The binder, a nanobody, covers a surface of a GRAM domain-containing protein from Paenibacillaceae that is made of a strand, a helix and adjoining loops.

Target: MELSPSEYVVKERIPANLFRSVEAVGGRLTITNERLLFTPHMINIQTESVEINMADIVGVEKRNTMGLVPNGIKITNRYGSEFKFVVYKRAQLIELINQYRVYGMSPDSNRIY

Starting binder: QVQLVESGGGMVQPGGSLRLSCAASGFYFKHLEQSWVRRAPGKGPYWVSTIHFIHDLPDYADSVKGRFTISRDNAKNTLYLQMNSLKPEDTALYYCAKKVMDGLEPFFYWGQGTQVTVSS

A model of the two together, with the target as the first chain:
Amino acid sequence: MELSPSEYVVKERIPANLFRSVEAVGGRLTITNERLLFTPHMINIQTESVEINMADIVGVEKRNTMGLVPNGIKITNRYGSEFKFVVYKRAQLIELINQYRVYGMSPDSNRIY
Amino acid sequence: QVQLVESGGGMVQPGGSLRLSCAASGFYFKHLEQSWVRRAPGKGPYWVSTIHFIHDLPDYADSVKGRFTISRDNAKNTLYLQMNSLKPEDTALYYCAKKVMDGLEPFFYWGQGTQVTVSS
Repeated sequence: MELSPSEYVVKERIPANLFRSVEAVGGRLTITNERLLFTPHMINIQTESVEINMADIVGVEKRNTMGLVPNGIKITNRYGSEFKFVVYKRAQLIELINQYRVYGMSPDSNRIY
Repeated sequence: QVQLVESGGGMVQPGGSLRLSCAASGFYFKHLEQSWVRRAPGKGPYWVSTIHFIHDLPDYADSVKGRFTISRDNAKNTLYLQMNSLKPEDTALYYCAKKVMDGLEPFFYWGQGTQVTVSS
């Protein structure tokens, strides 16, 4: 993982499953001040790492697996892509993402993401 | 253009309650999320709570969970934050923020803030 000069790791090696259609890909999620990086346990032609920039996130919300199991989150980016993760302690992850999404914002001026 | 005006701040004793309001005006195509963010003196922004337009499943910072309740009244175009069991560490300038889409472009708007002071 190559960090930019202003980038630092907030939390790493978070166990996660990323849903592709109806199947989940197991891997690790890393949070930095600038992005989320999902690294599958098994990288192959059909399975690549996924990067979600904090600046591109337009929504982070709870998502219950099959409507019932409270272990999932959905991240929506500005391009309309949805990233559906199953994670431990999803409320803590949502808090981290939201805190770092607002960290560089200024309330003295309107912003456009 | 979207404008946001917060109100309902004030001084309360520890354990007290306040209800903040954020009235929104102006035009937007699609509402994505609304949030409360606070700034204590000399500190950066601290995310408090978010409510989403499509799903009414609010999220809270751990420090306020169980004490604060975010809600909205779509007919009045107003966001609320009910703050109960207030603590001195809740002292801050509270902003509402609104993220909207205009076509494929996201816009993020802040209000001017309303002061909440919790002291003996």

The target's strand runs from Val58 to Lys62, and its helical face from Ala91 to Val102. Binder numbering is sequential and follows no antibody scheme. All structures and outcomes are computed, with a predicted interface score deciding each comparison in place of an assay.

The first variant changes binder histidine 52 to tyrosine and proline 106 to glutamate. His52 in CDR2 hydrogen-bonds to the target's Val60 backbone and lies against Glu61, while Pro106 in CDR3 rests on target Val58 and Arg78. The modelled interaction gets weaker. No reliable pose emerges, so the cause is unclear.

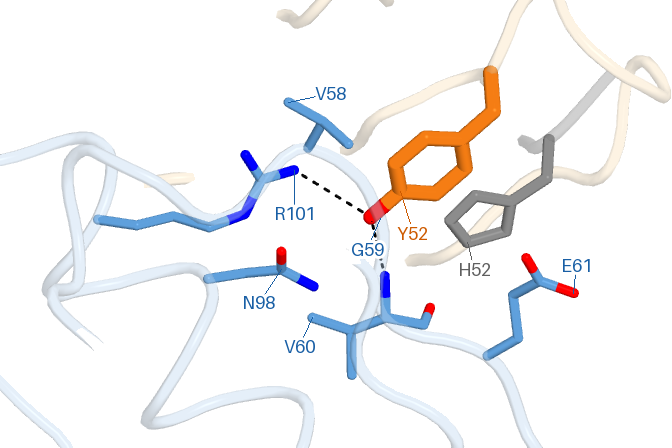
Histidine 52 to tyrosine, with the old side chain gray, the new one orange and target residues, including Val60 and Glu61, blue. Here and below, any dashes link polar atoms that lie close in one sampled model; a bond that most other predictions lack is treated as absent in the text.

Framework tryptophan 47 to methionine is paired with histidine 52 to aspartate. Trp47 lies across Glu95, Asn98 and Gln99 of the target helix. The pair is computed to be unfavorable. Its placement is uncertain, but methionine may cover less of the helix, and aspartate may repel target Glu61.

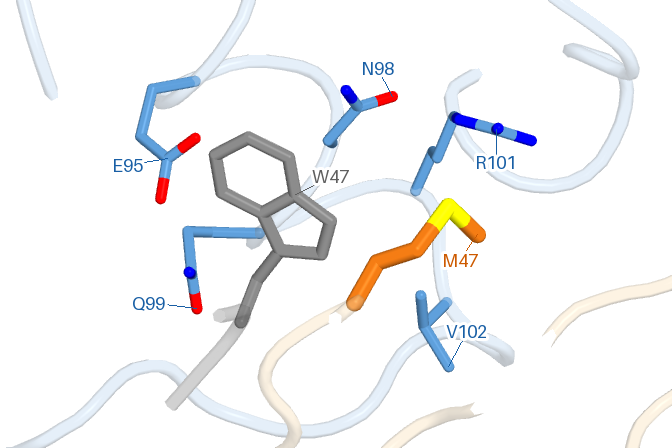
Tryptophan 47 to methionine beside target Glu95, Asn98 and Gln99.

Tyrosine 46 to phenylalanine and tryptophan 47 to serine alter framework neighbors that both touch target Gln99. Predicted binding is weaker. The new contacts are unresolved, though losing the broad indole plausibly costs more than losing a hydroxyl.

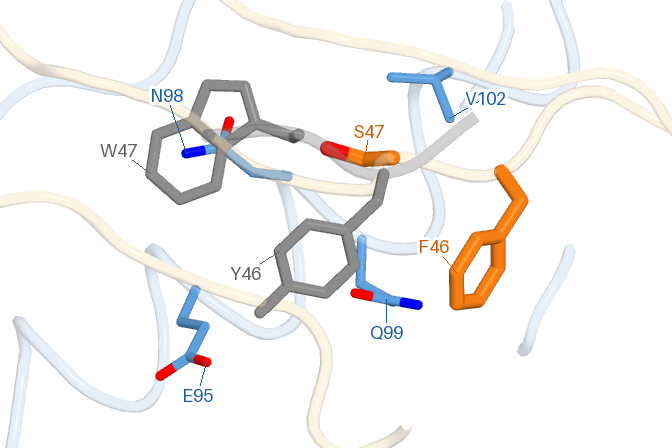
Tyrosine 46 to phenylalanine and tryptophan 47 to serine near target Glu95 and Gln99.

In CDR3, lysine 99 to glutamine accompanies phenylalanine 107 to leucine. Lys99 hydrogen-bonds to the target's Ile57 backbone and touches Val58, close to the like charge of Arg101; Phe107 grazes target Arg111 and Ile112. The variant is inferior by the score. It has no dependable pose, but any relief of charge repulsion seems to be outweighed.

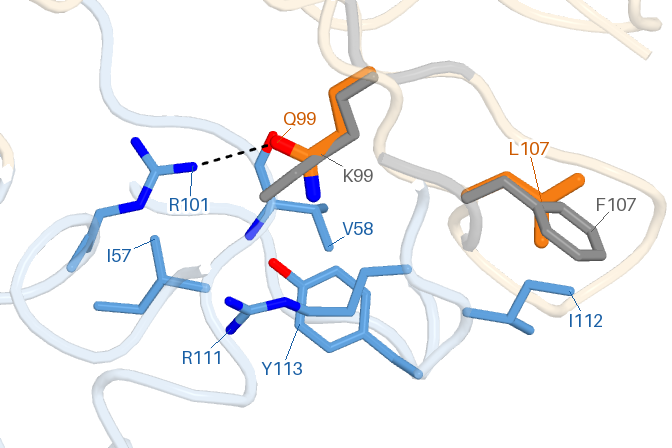
Lysine 99 to glutamine and phenylalanine 107 to leucine, with target Ile57, Arg101 and Arg111.

Another variant takes tyrosine 46 to leucine and phenylalanine 108 to aspartate. Tyr46 meets target Gln99, and Phe108 in CDR3 sits against target Met105 and Tyr113. The mutations are predicted to destabilize the complex. With the geometry unsettled, neither lost ring can be singled out.

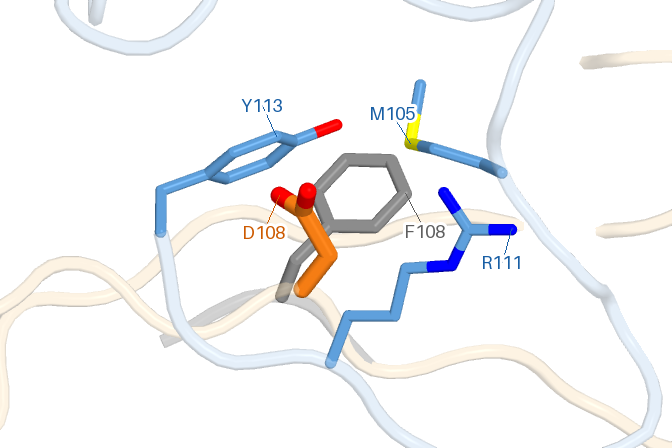
Phenylalanine 108 to aspartate, overlaid on the earlier pose near target Met105 and Tyr113.

Histidine 52 to aspartate, at the target strand, is now combined with methionine 101 to isoleucine, where CDR3 brushes target Arg78. Predicted binding weakens. No clear arrangement results, although an acid beside target Glu61 is again a possible liability.

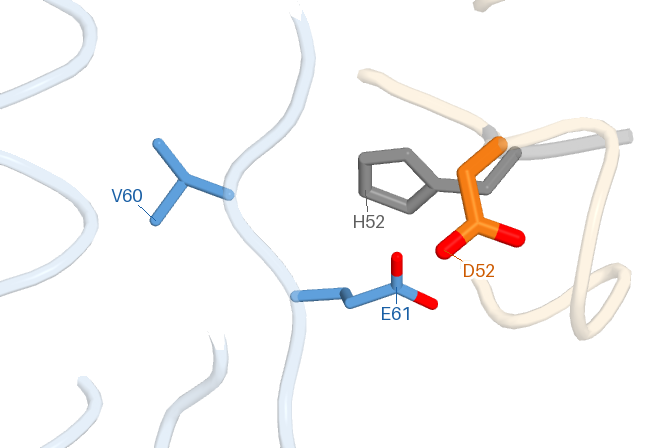
Histidine 52 to aspartate, overlaid on the earlier pose beside target Val60 and Glu61.

Histidine 52 to tyrosine and lysine 99 to leucine replace side chains that bond to the target backbone at Val60 and Ile57, respectively. The result is computed to be unfavorable. The pose is uncertain, but leucine's side chain cannot donate a hydrogen bond, which may contribute.

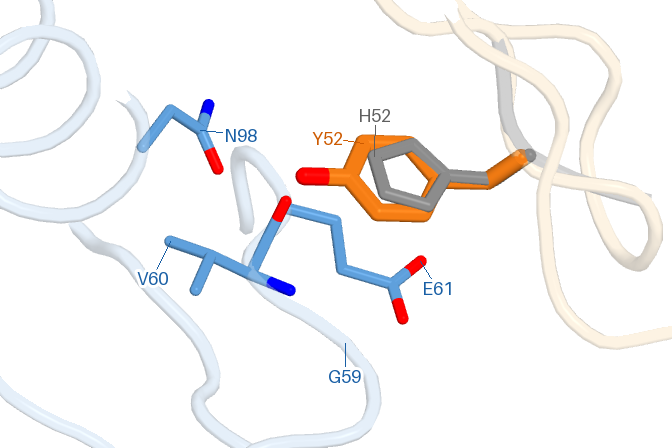
Histidine 52 to tyrosine, superimposed on the earlier pose with target Val60 and Glu61.

Tyrosine 46 to glutamate comes with phenylalanine 108 to tyrosine, altering one ring on target Gln99 and another on target Met105 and Tyr113. The modelled interaction weakens, leaving the starting binder as the current lead. Contacts cannot be assigned, though glutamate might be repelled by target Glu95.

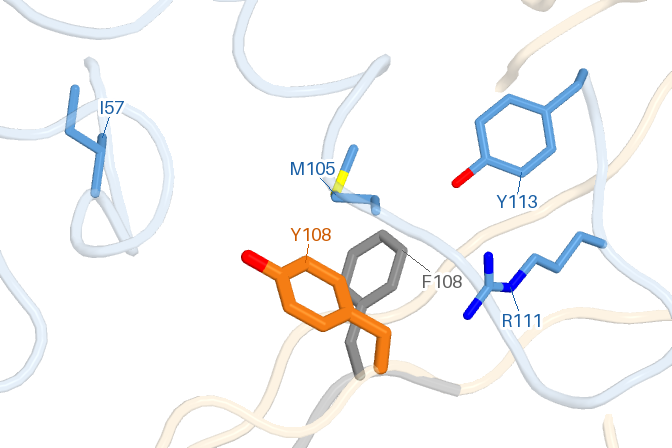
Phenylalanine 108 to tyrosine among target Met105, Arg111 and Tyr113.

Aspartate 102 to asparagine and phenylalanine 107 to histidine both fall in CDR3. Asp102 has no steady partner, and Phe107 only skims target Arg111 and Ile112. Predicted binding is stronger, and this variant becomes the current lead. Neither new residue holds a contact, but binder His55 gains a hydrogen bond to target Glu61, suggesting an indirect effect on the loops.

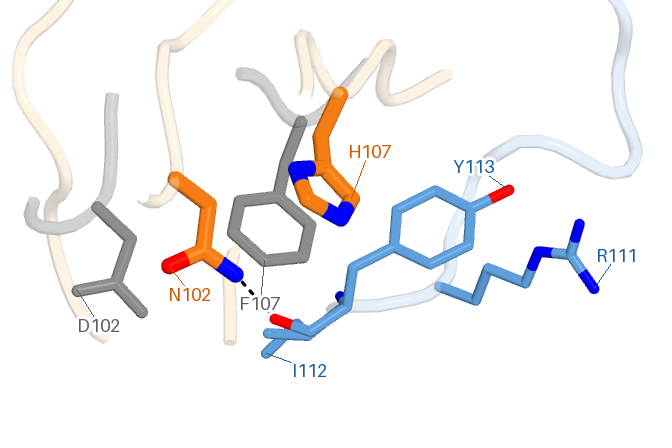
Aspartate 102 to asparagine and phenylalanine 107 to histidine, with target Arg111 and Ile112.

Next come tyrosine 46 to glutamate, at the contact with target Gln99, and asparagine 102 to aspartate, reverting a residue with no steady partner. By the score, this is far inferior to the current lead. The binder cannot be placed reliably; lost packing or added negative charge could be responsible.

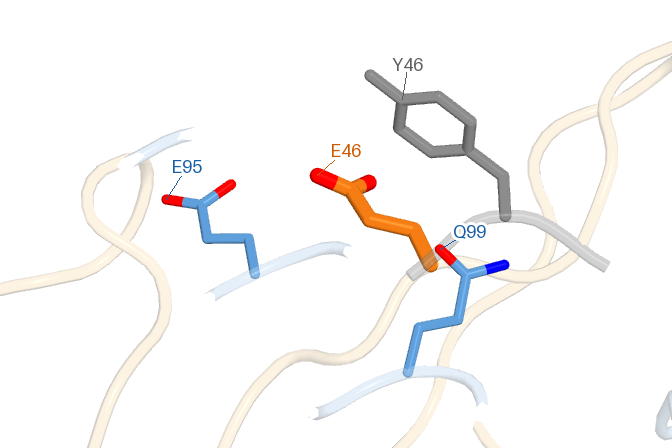
Tyrosine 46 to glutamate near target Glu95 and Gln99.

Leucine 104 to glutamate joins proline 106 to tryptophan in CDR3. Leu104 lightly touches target Arg78, and Pro106 fits against that arginine and target Val58. The modelled interaction gets much weaker. No trustworthy pose remains, perhaps because tryptophan is too bulky or the loop needs proline's rigidity.

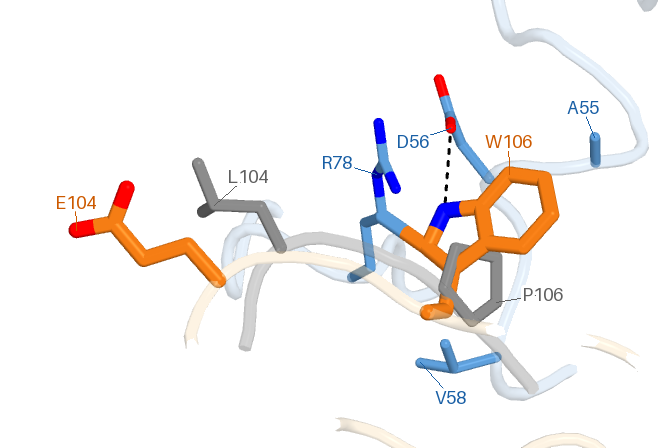
Leucine 104 to glutamate and proline 106 to tryptophan by target Val58 and Arg78.

Threonine 50 to asparagine is tested with asparagine 102 to valine. Thr50 in CDR2 just reaches target Asn98, while Asn102 makes no lasting contact. The combination is computed to be unfavorable. Asn50 grazes target Asn98 and Arg101, the new valine finds no partner, and binder Val37 loses its packing on target Val102, a possible cause.

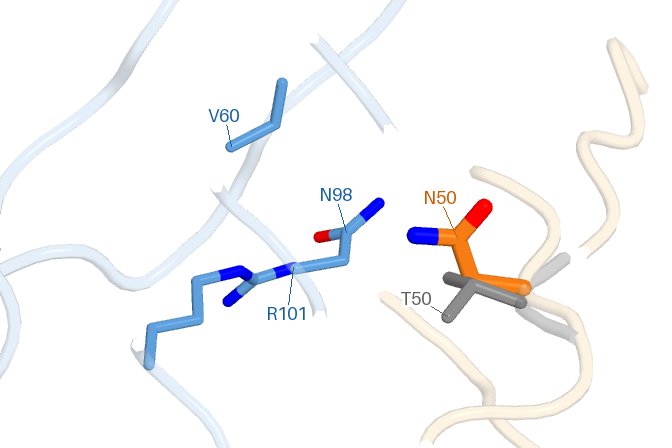
Threonine 50 to asparagine near target Asn98 and Arg101.

Tyrosine 46 to glutamate and histidine 52 to tyrosine alter contacts with the target's helix at Gln99 and its strand at Val60 and Glu61. Together they are predicted to destabilize the complex greatly. The pose is indeterminate, possibly because both regions are disturbed at once.

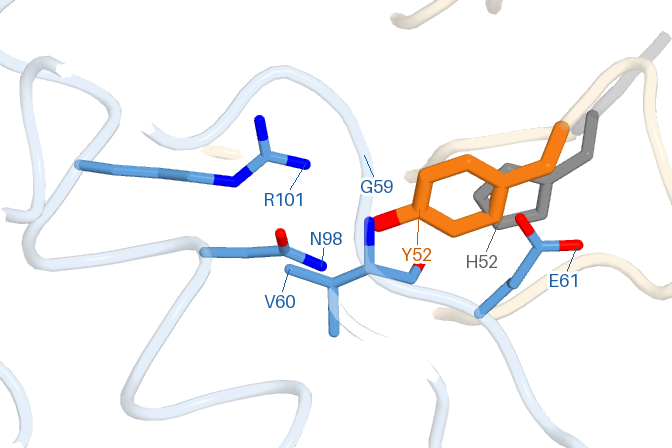
Histidine 52 to tyrosine, laid over the earlier pose near target Val60, Glu61 and Asn98.

Leucine 57 to serine, in CDR2, is coupled with phenylalanine 108 to glutamate. Leu57 leans on target Lys62, and Phe108 on target Met105. The modelled interaction gets stronger, and both mutations enter the current lead. Ser57 scarcely reaches Lys62, while Glu108 keeps Met105, adds packing and a backbone-to-backbone hydrogen bond with target Arg111, and hydrogen-bonds to target Tyr113. These links may explain the gain, although neither mutation is tested alone.

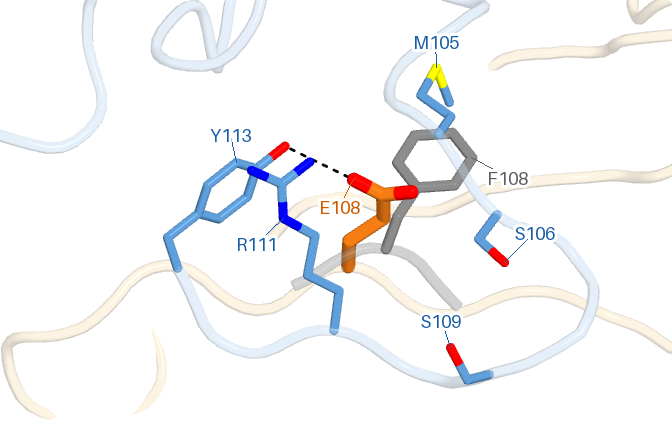
Phenylalanine 108 to glutamate with target Met105, Arg111 and Tyr113.

Histidine 52 to tyrosine is then paired with glutamate 108 to aspartate, changing the partner of target Val60 and shortening that of target Arg111 and Tyr113. Predicted binding is weaker. The pose shifts: Tyr52 still bonds to the Val60 backbone, but Asp108 retains only target Met105. Accommodating the larger ring may be what moves the binder.

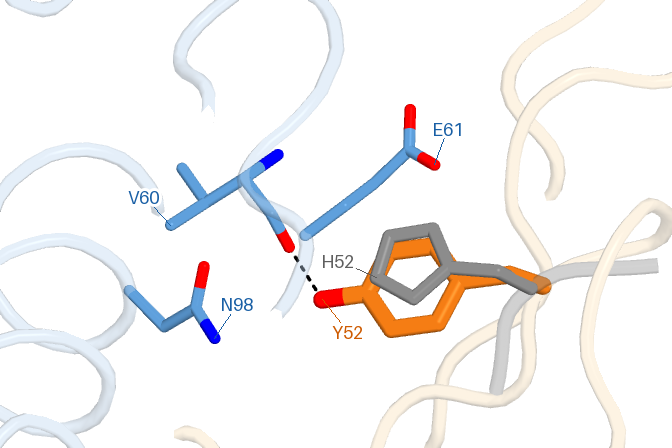
Histidine 52 to tyrosine beside target Val60, Glu61 and Asn98.

A further variant converts proline 45 to phenylalanine and proline 106 to methionine. Framework Pro45 rests on target Val102 and Tyr103, and Pro106 on target Val58, Arg78 and Tyr113. It is inferior by the score. Phe45 meets target Pro107 instead, Met106 loses Arg78, and binder Lys99 leaves Val58, suggesting that compact prolines fit better.

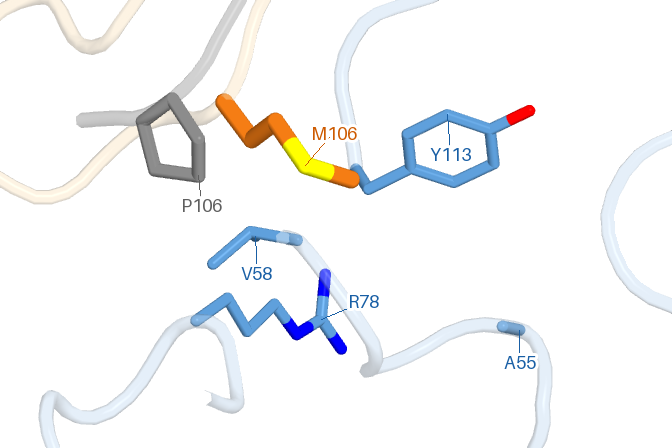
Proline 106 to methionine with target Val58, Arg78 and Tyr113.

Tryptophan 47 to phenylalanine accompanies lysine 99 to isoleucine. Trp47 covers the target helix, while Lys99 touches target Val58 and now hydrogen-bonds to target Tyr113. Predicted binding is far weaker. The contacts cannot be read with confidence, but a smaller ring and a lost hydrogen-bond donor could both matter.

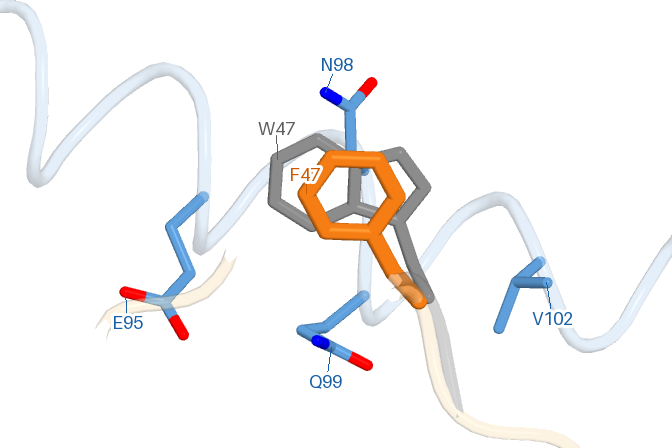
Tryptophan 47 to phenylalanine, overlaid on the earlier pose at target Glu95, Asn98 and Gln99.

Methionine 101 to tryptophan is combined with glutamate 108 to aspartate. Met101 has no steady contact here, whereas Glu108 engages target Met105, Arg111 and Tyr113. Superior by the score, the variant becomes the current lead. Trp101 finds no partner, Asp108 merely brushes Met105, and binder Leu32 loses target Val58, so the contacts do not explain the gain.

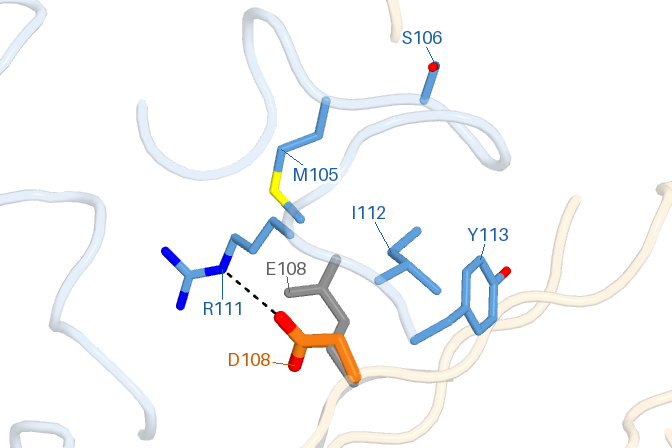
Glutamate 108 to aspartate near target Met105, Arg111 and Tyr113.

Histidine 107 to phenylalanine and aspartate 108 to phenylalanine restore the starting rings where the only contact is Asp108's light touch on target Met105. This is computed to be strongly unfavorable. The rings settle on target Arg111 and Met105, respectively, but binder Glu33 loses its packing on target Gly59 and its bond to the Val60 backbone. Local packing may thus come at the expense of the fit along the strand.

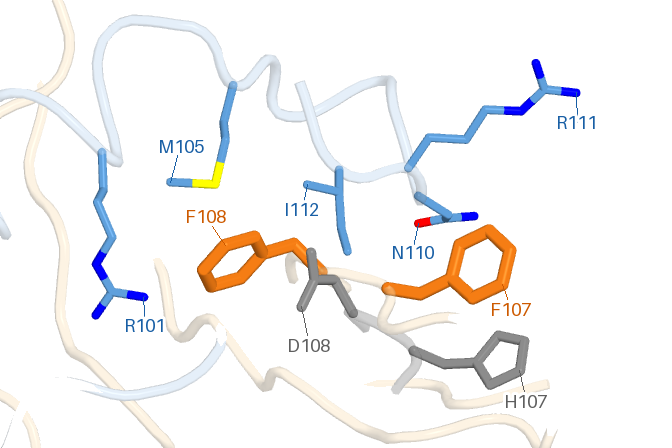
Histidine 107 and aspartate 108, each to phenylalanine, with target Met105 and Arg111.

The best design carries Ser57, Trp101, Asn102, His107 and Asp108. It is far superior to the start by the score, and its interface is predicted with moderate confidence.

Final binder: QVQLVESGGGMVQPGGSLRLSCAASGFYFKHLEQSWVRRAPGKGPYWVSTIHFIHDSPDYADSVKGRFTISRDNAKNTLYLQMNSLKPEDTALYYCAKKVWNGLEPHDYWGQGTQVTVSS

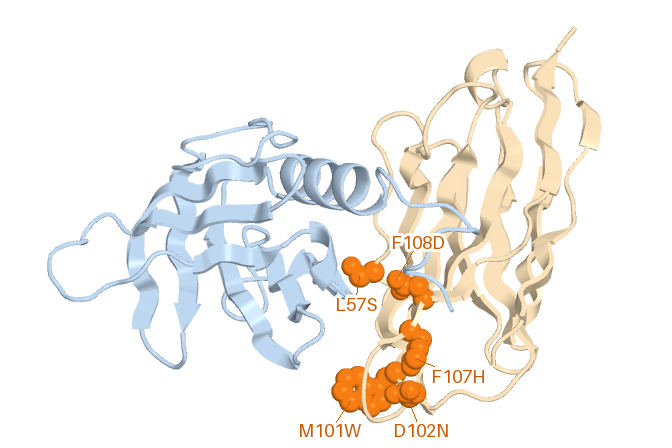
The final complex, with the target pale blue, the binder pale orange and side chains that differ from the start as orange spheres.

Against this target, the predictions favor framework packing along the helix and the loop beyond it. Binder Tyr46 and Trp47 lay aromatic rings around target Gln99, compact Val37 and Pro45 meet target Val102, and Trp110 covers target Met105 and Pro107.

Along the strand, they favor mostly polar partners. Binder Glu33 and His52 bond to the target's Val60 backbone, Glu33 also forms a salt bridge with target Arg101, and Ser57 and Asp59 engage target Lys62. In CDR3, Lys99 and Pro106 rest on target Val58, and Glu105 pairs with target Arg78.

The predictions also favor polar residues over a pair of phenylalanines at binder positions 107 and 108, even though the rings touch more of the target. They argue against smaller side chains at 47, an acid at 46, aspartate or tyrosine at 52, replacing Lys99, and bulk in place of Pro45 or Pro106. Because every mutation comes with a partner, each of these single-position preferences remains an inference.